Designing a minibinder for a bacterial TRAM domain protein

Our target is a bacterial TRAM domain-containing protein, possibly just one domain of it. The site spans helices, strands and loops, and mixes hydrophobic side chains with charged ones.

Here is the target: MRDGRVYYLFHNGLIEREPAVASEDIKPYLEGDDEVSKSIKEYMERLKVKVLKGELIPVAIKLRCPVLLIGEQDLVRKLKAAGVRVIDLEVLRMFSRDPIKLGDKIKVKCQRAEDGFIGFLGDGSEVILKGRGLKSGKIVECVVVNITETPRVRRIECEVEG

And here is the starting design, a 74-residue minibinder that meets it with two helices: SDREYEREFLLNAWSQFLEIFRRARRIIEEAGEPTDQVIELERSAREKLRRVRAYFLAWFPDDADDLGDWSEVQ

The predicted pose of the binder on its target:
Amino acid sequence: MRDGRVYYLFHNGLIEREPAVASEDIKPYLEGDDEVSKSIKEYMERLKVKVLKGELIPVAIKLRCPVLLIGEQDLVRKLKAAGVRVIDLEVLRMFSRDPIKLGDKIKVKCQRAEDGFIGFLGDGSEVILKGRGLKSGKIVECVVVNITETPRVRRIECEVEG
Amino acid sequence: SDREYEREFLLNAWSQFLEIFRRARRIIEEAGEPTDQVIELERSAREKLRRVRAYFLAWFPDDADDLGDWSEVQ
């Protein structure tokens, strides 16, 4: 069962009383319909975060506000060197993952992939689905049988019972 | 290298959550009655700092001092 508090922290990595601006590199999330994209759009709309074009660093310095961005380390390095606060959405997502253990039951929407079926959790974790009766678009309940995790990637293998 | 890239990412994650933690703590100290939201933010940032540190030390066990003074967070 997904813990809504993880997404609450994801939304509140910025202090509400301070303005924030976003880098253009978040644009793919603004155009997506997946759970993560929806969460980012809702967050930005609620806090009225604006996407900056062009002169990101000078504007962020002038406004004394953090920059919301997606994990591009060269940009992070440049912003930090300029004394600009960075809120990296990849960091928030990765370290706000719901705890998942072997044997847990989870619900996942099926997507067809090259070698079978996959799904994604709201935190971006990839779920590899095994079992019968899998159809694109179907929401299934499955049991976690394997977890592979690094700081930036979590893959979960799940078995769907019949 | 991929190892050096991961190291930089974890140090950036540490810095980000530490800043969130410090800002939440400052707001709490300055408020007469801090909101439940900022209290939760401080607690969650501390949890995330602990998790980042655990990942960092699992990958770079001899480098604890590179995260700075852990006592501030405890």

Every structure and binding outcome here comes from prediction, and none has been measured. Each trial edits the current lead, the best design so far.

We begin with F9M and S44K, which together are predicted to weaken binding greatly. The binder's Phe9, on the first helix, lies against the target's Val91, Met94, Pro151 and Arg152, while Ser44, on the binder's second helix, has no lasting contact. The variant cannot be placed reliably. Losing the ring is a plausible cause, but this trial cannot separate the edits.

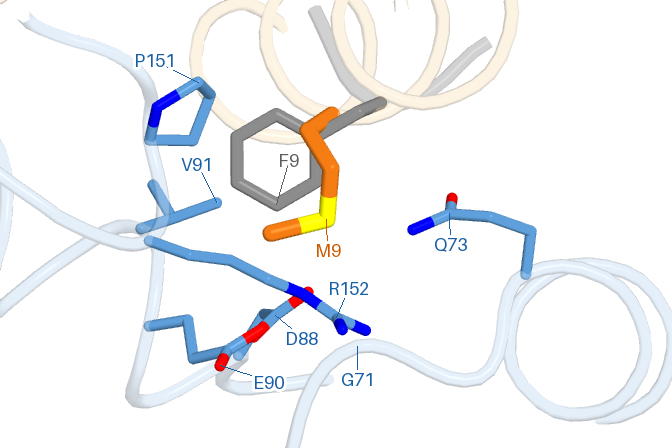
F9M near target Val91, Pro151 and Arg152, with the old side chain gray, the new one orange and target residues blue. Here and below, any dashes link polar atoms that lie close in one sampled model; the description keeps to bonds found in a majority of the models.

F9E, on its own, is predicted to weaken binding sharply, and it leaves no trustworthy bound structure. Glutamate brings a charge where the ring touched valine, methionine and proline. Even with the target's Arg152 nearby, this spot seems to want a hydrophobic group.

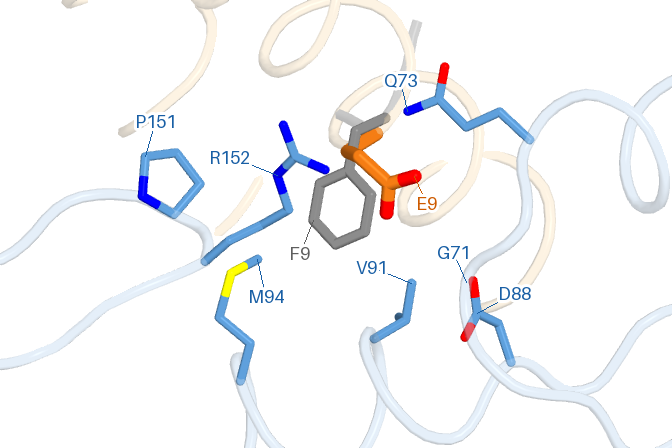
F9E laid onto the earlier pose, near target Val91, Met94, Pro151 and Arg152.

With Y5F, predicted binding hardly changes. Either ring touches the target's Gln73 and Arg152, so the hydroxyl appears dispensable. A backbone hydrogen bond to Gln73 forms, while binder Arg23 loses its salt bridge to target Glu18. We keep the tyrosine.

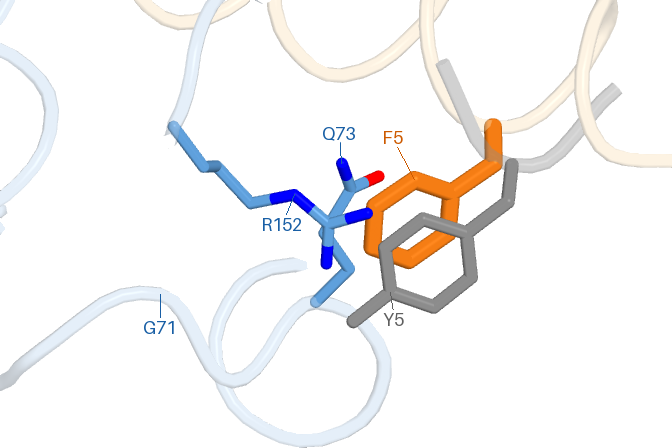
Y5F beside target Gly71, Gln73 and Arg152.

Next come E6K and F17A, a pair predicted to weaken binding severely. Binder Glu6 had a salt bridge with target Arg152, which lysine could repel. Binder Phe17 covered target Val91, Leu92 and Phe95, a job for which alanine is probably too small. No dependable pose remains, and either edit could be responsible.

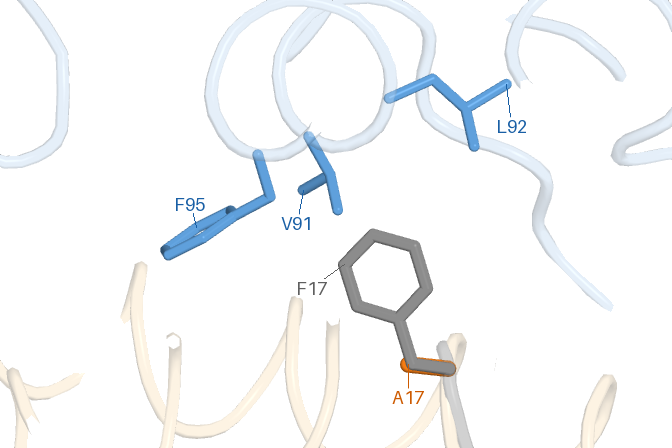
F17A laid onto the earlier pose, near target Val91, Leu92 and Phe95.

On the second helix, Y55A is predicted to weaken binding. The tyrosine rested on the target's Phe95 and hydrogen-bonded to its Glu149. Alanine has neither ring nor hydroxyl, which may be why the binder's placement becomes uncertain.

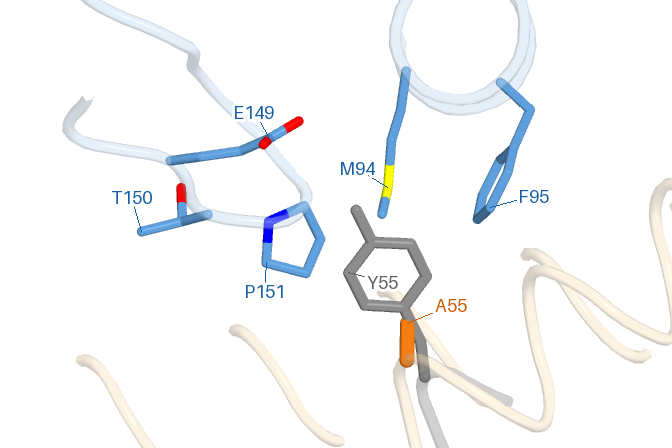
Y55A with target Phe95, Glu149 and Pro151.

A13Y is predicted to weaken binding by a wide margin. The binder's small Ala13 already touches the target's Val91 and Phe95, so there is probably no room for a ring. No convincing complex emerges.

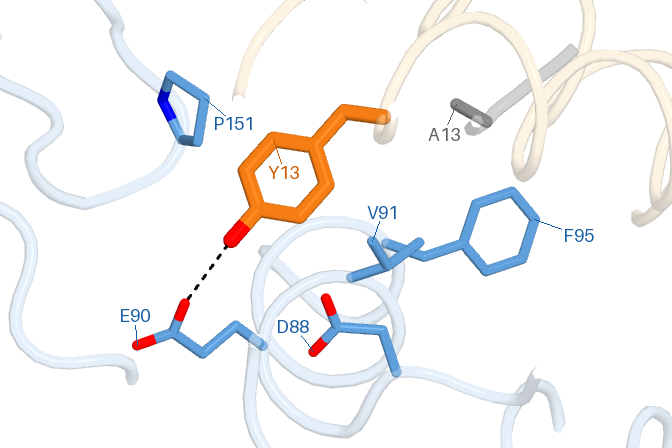
A13Y near target Asp88, Val91 and Phe95.

Now take Q16M, which is predicted to strengthen binding. Glutamine touched the target's Ile87, Asp88 and Val91 and hydrogen-bonded to the Asp88 backbone. Methionine instead nestles against Ile87, Val91 and Leu92, and binder Leu10 picks up target Phe95. The hydrophobic fit apparently outweighs losing that hydrogen bond and the links from binder Tyr5, Glu6 and Phe9 to target Arg152. This variant becomes the current lead.

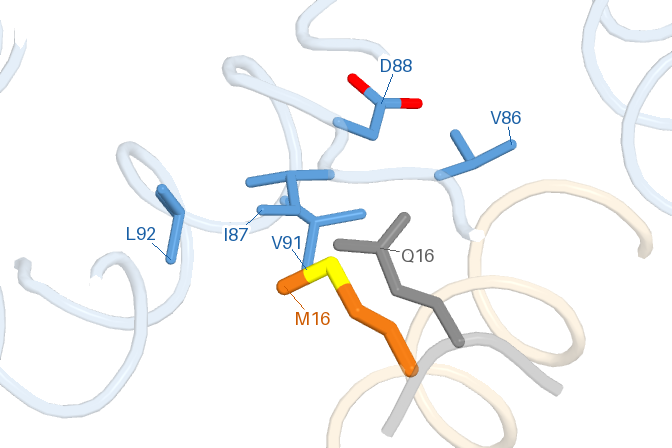
Q16M among target Ile87, Asp88, Val91 and Leu92.

At the same position, M16W is predicted to weaken binding. The binder moves, and tryptophan leaves methionine's hydrophobic patch for the target's Arg97, Arg152, Val153 and Arg154. Binder Glu8 also loses its salt bridge to target Arg77. A flexible chain seems to fit where a broad, rigid ring cannot, so methionine stays.

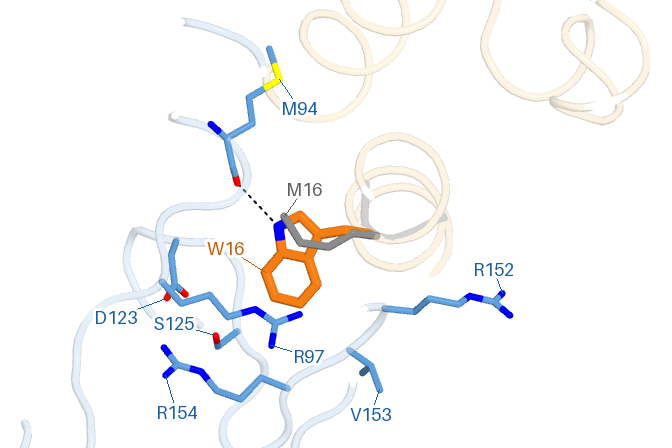
M16W, with the old binder laid onto the new pose, near target Arg97, Arg152, Val153 and Arg154.

Y55E is predicted to weaken binding relative to the current lead. There, the tyrosine lies against the target's Met94 and Glu149, whereas glutamate touches Pro151 in a shifted pose. Binder Glu6 regains its salt bridge, but binder Glu8 loses its own. Taken with the alanine result, this suggests that the ring matters.

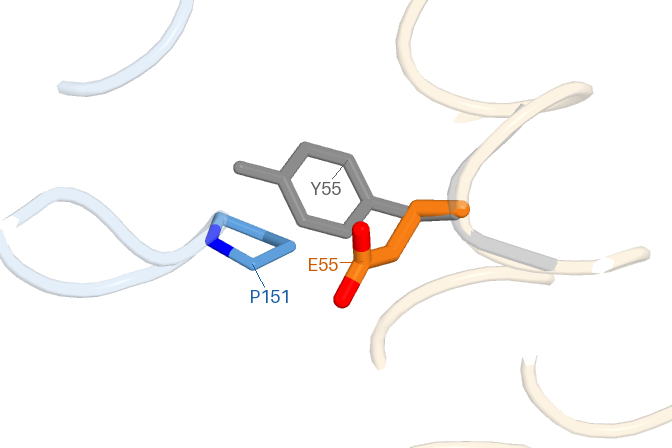
Y55E, with the old binder laid onto the new pose, beside target Pro151.

Back on the first helix, N12W is predicted to weaken binding drastically. The binder's Asn12 made a hydrogen bond to the target's Lys80, and with tryptophan there is no reliable arrangement to inspect. Extra bulk at a small polar contact is a likely explanation.

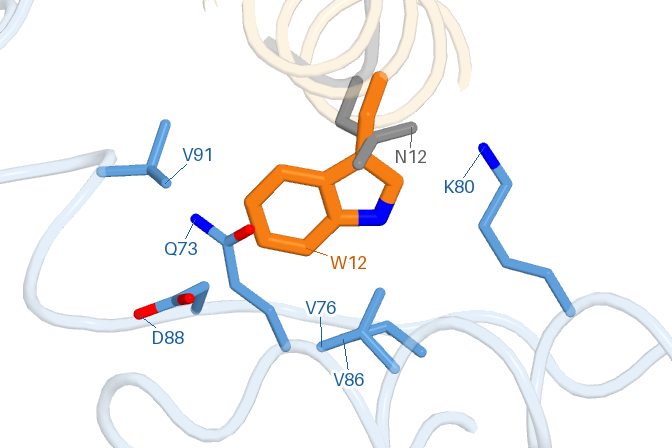
N12W near target Val76, Lys80 and Asp88.

The edit E19Y is predicted to weaken binding. Both side chains lean on the target's Arg85, though the pose moves, bringing binder Phe9 to target Arg152 and binder Leu10 to target Pro151. These contacts do not explain the decline.

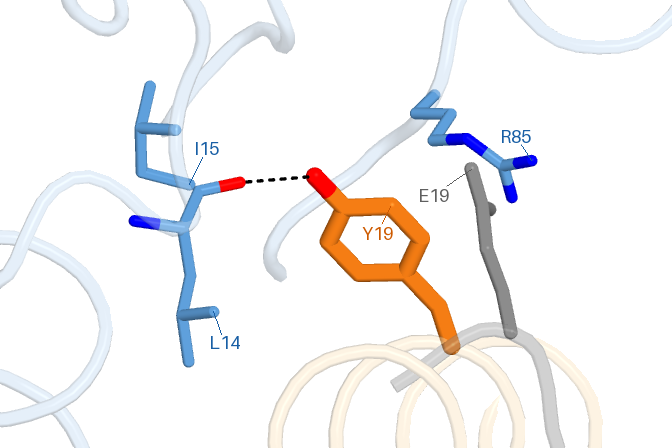
E19Y with target Leu14, Ile15 and Arg85.

F17I and L41V arrive together and are predicted to strengthen binding. Isoleucine keeps phenylalanine's contacts with the target's Val91 and Phe95. On the binder's second helix, Leu41 touched the target's Asn12, whereas valine meets its Tyr8, Leu9 and Leu14. As the binder resettles, its Tyr5 gains target Gly71 and Arg152, while its Leu10 and Arg51 let go of target Phe95. Smaller side chains may let both helices seat better, though neither edit can be credited alone. Both join the current lead.

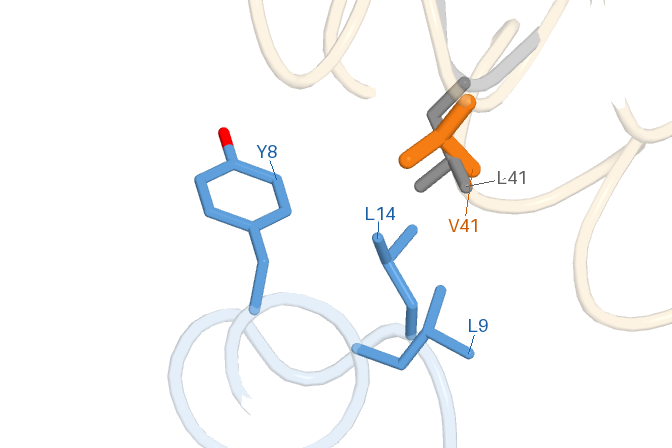
L41V, with the old binder laid onto the new pose, near target Tyr8, Leu9 and Leu14.

I20N is predicted to weaken binding. The binder's Ile20, on the first helix, sat against the target's Leu9 and Ile15. Asparagine instead hydrogen-bonds to the backbone of the target's Asn12. The pose changes, and binder Glu6 trades its salt bridge for hydrogen bonds. The new polar contacts seem a poor exchange for hydrophobic packing.

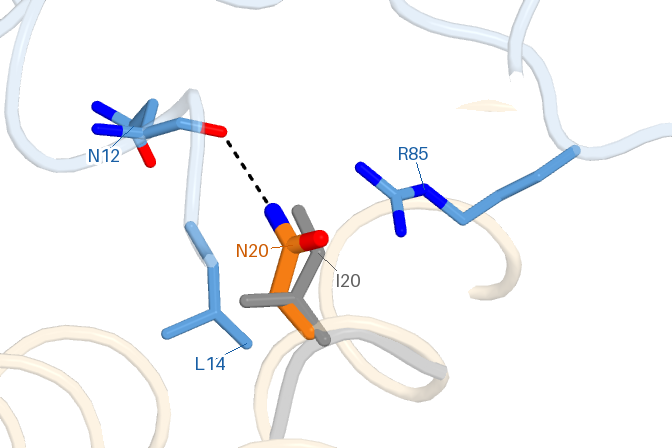
I20N, with the old binder laid onto the new pose, near target Asn12, Leu14 and Arg85.

For E19Q, the prediction is essentially unchanged binding. The salt bridge to the target's Arg85 goes, and glutamine only grazes its Leu14 and Glu16. Binder Asn12 also loses a hydrogen bond to target Asp88. The charge appears inessential here, so tyrosine's earlier trouble may have been its shape. Glutamate stays.

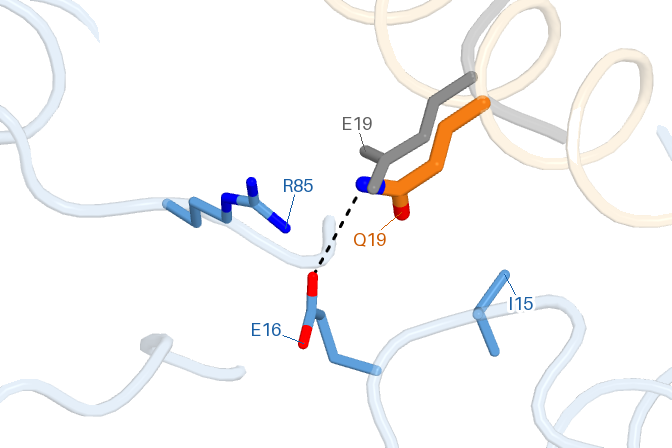
E19Q beside target Ile15, Glu16 and Arg85.

V38E, on the second helix, is predicted to weaken binding greatly. Valine only brushed the target's Tyr8, and glutamate finds no consistent partner. Elsewhere, binder Ile20 loses target Ile15, binder Val41 loses target Leu9, and binder Asn12 loses its bond to target Asp88. Perhaps the charge disturbs the neighboring hydrophobic patch or the binder's own packing.

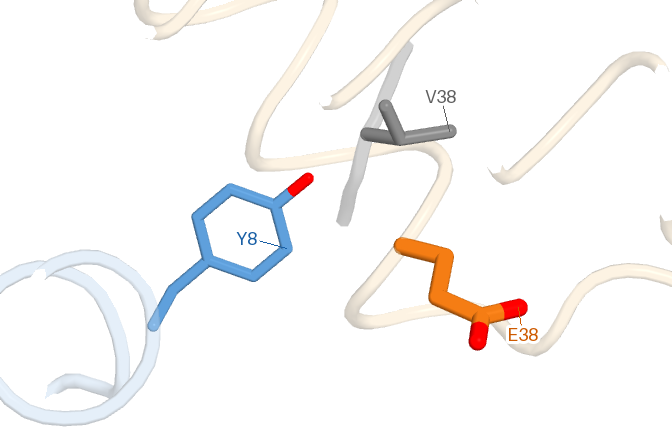
V38E beside target Tyr8.

S44K, this time alone, is predicted to strengthen binding. Serine scarcely reached the target's Phe95. Lysine stretches along the target's Phe95 and Ser96, hydrogen-bonds to their backbones and that of Arg97, and forms a salt bridge with Asp98. Binder Lys48 adds a hydrogen bond to the backbone of target Met94. Length and positive charge seem well suited to this end of a target helix, and the edit is kept. That points to F9M as the problem in the first trial, although the surrounding design has since changed.

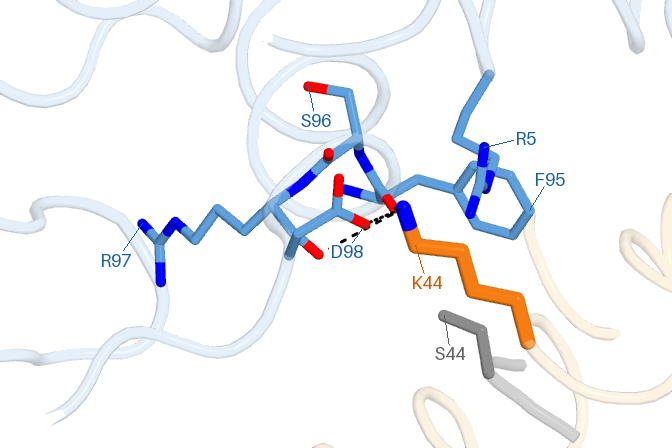
S44K with target Phe95, Ser96, Arg97 and Asp98.

The best design overall carries Q16M, F17I, L41V and S44K, which together are predicted to strengthen binding greatly over the start, with a confidently modelled interface.

Here is its sequence: SDREYEREFLLNAWSMILEIFRRARRIIEEAGEPTDQVIEVERKAREKLRRVRAYFLAWFPDDADDLGDWSEVQ

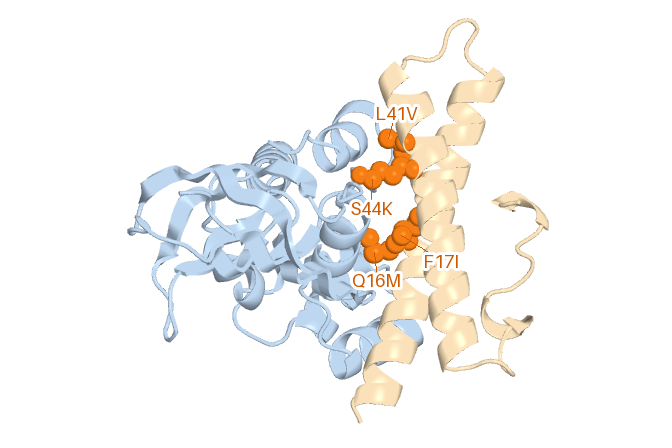
The whole final complex, with the target pale blue, the binder pale orange and side chains that differ from the start as orange spheres.

So what does this target want? The predictions favor a hydrophobic first helix against the target's Val91, Leu92, Met94, Phe95 and Pro151. On the binder, that means an aromatic Phe9, a small Ala13, a flexible Met16 and a substantial hydrophobic residue such as Ile17. They also favor covering the patch around the target's Tyr8, Leu9 and Leu14 with binder Ile20 and Val41, remembering that Val41 and Ile17 were only tried together.

Around that core, the predictions favor a binder with a compact polar Asn12, a ring at Tyr55, and a long, positive Lys44 reaching the target's backbone and Asp98. Binder positions 5 and 19 tolerate conservative edits. What to avoid, by these predictions, is a bulky ring at binder position 12, 13, 16 or 19, a negative charge at 9, 38 or 55, and trading the hydrophobic contact at 20 for a polar one.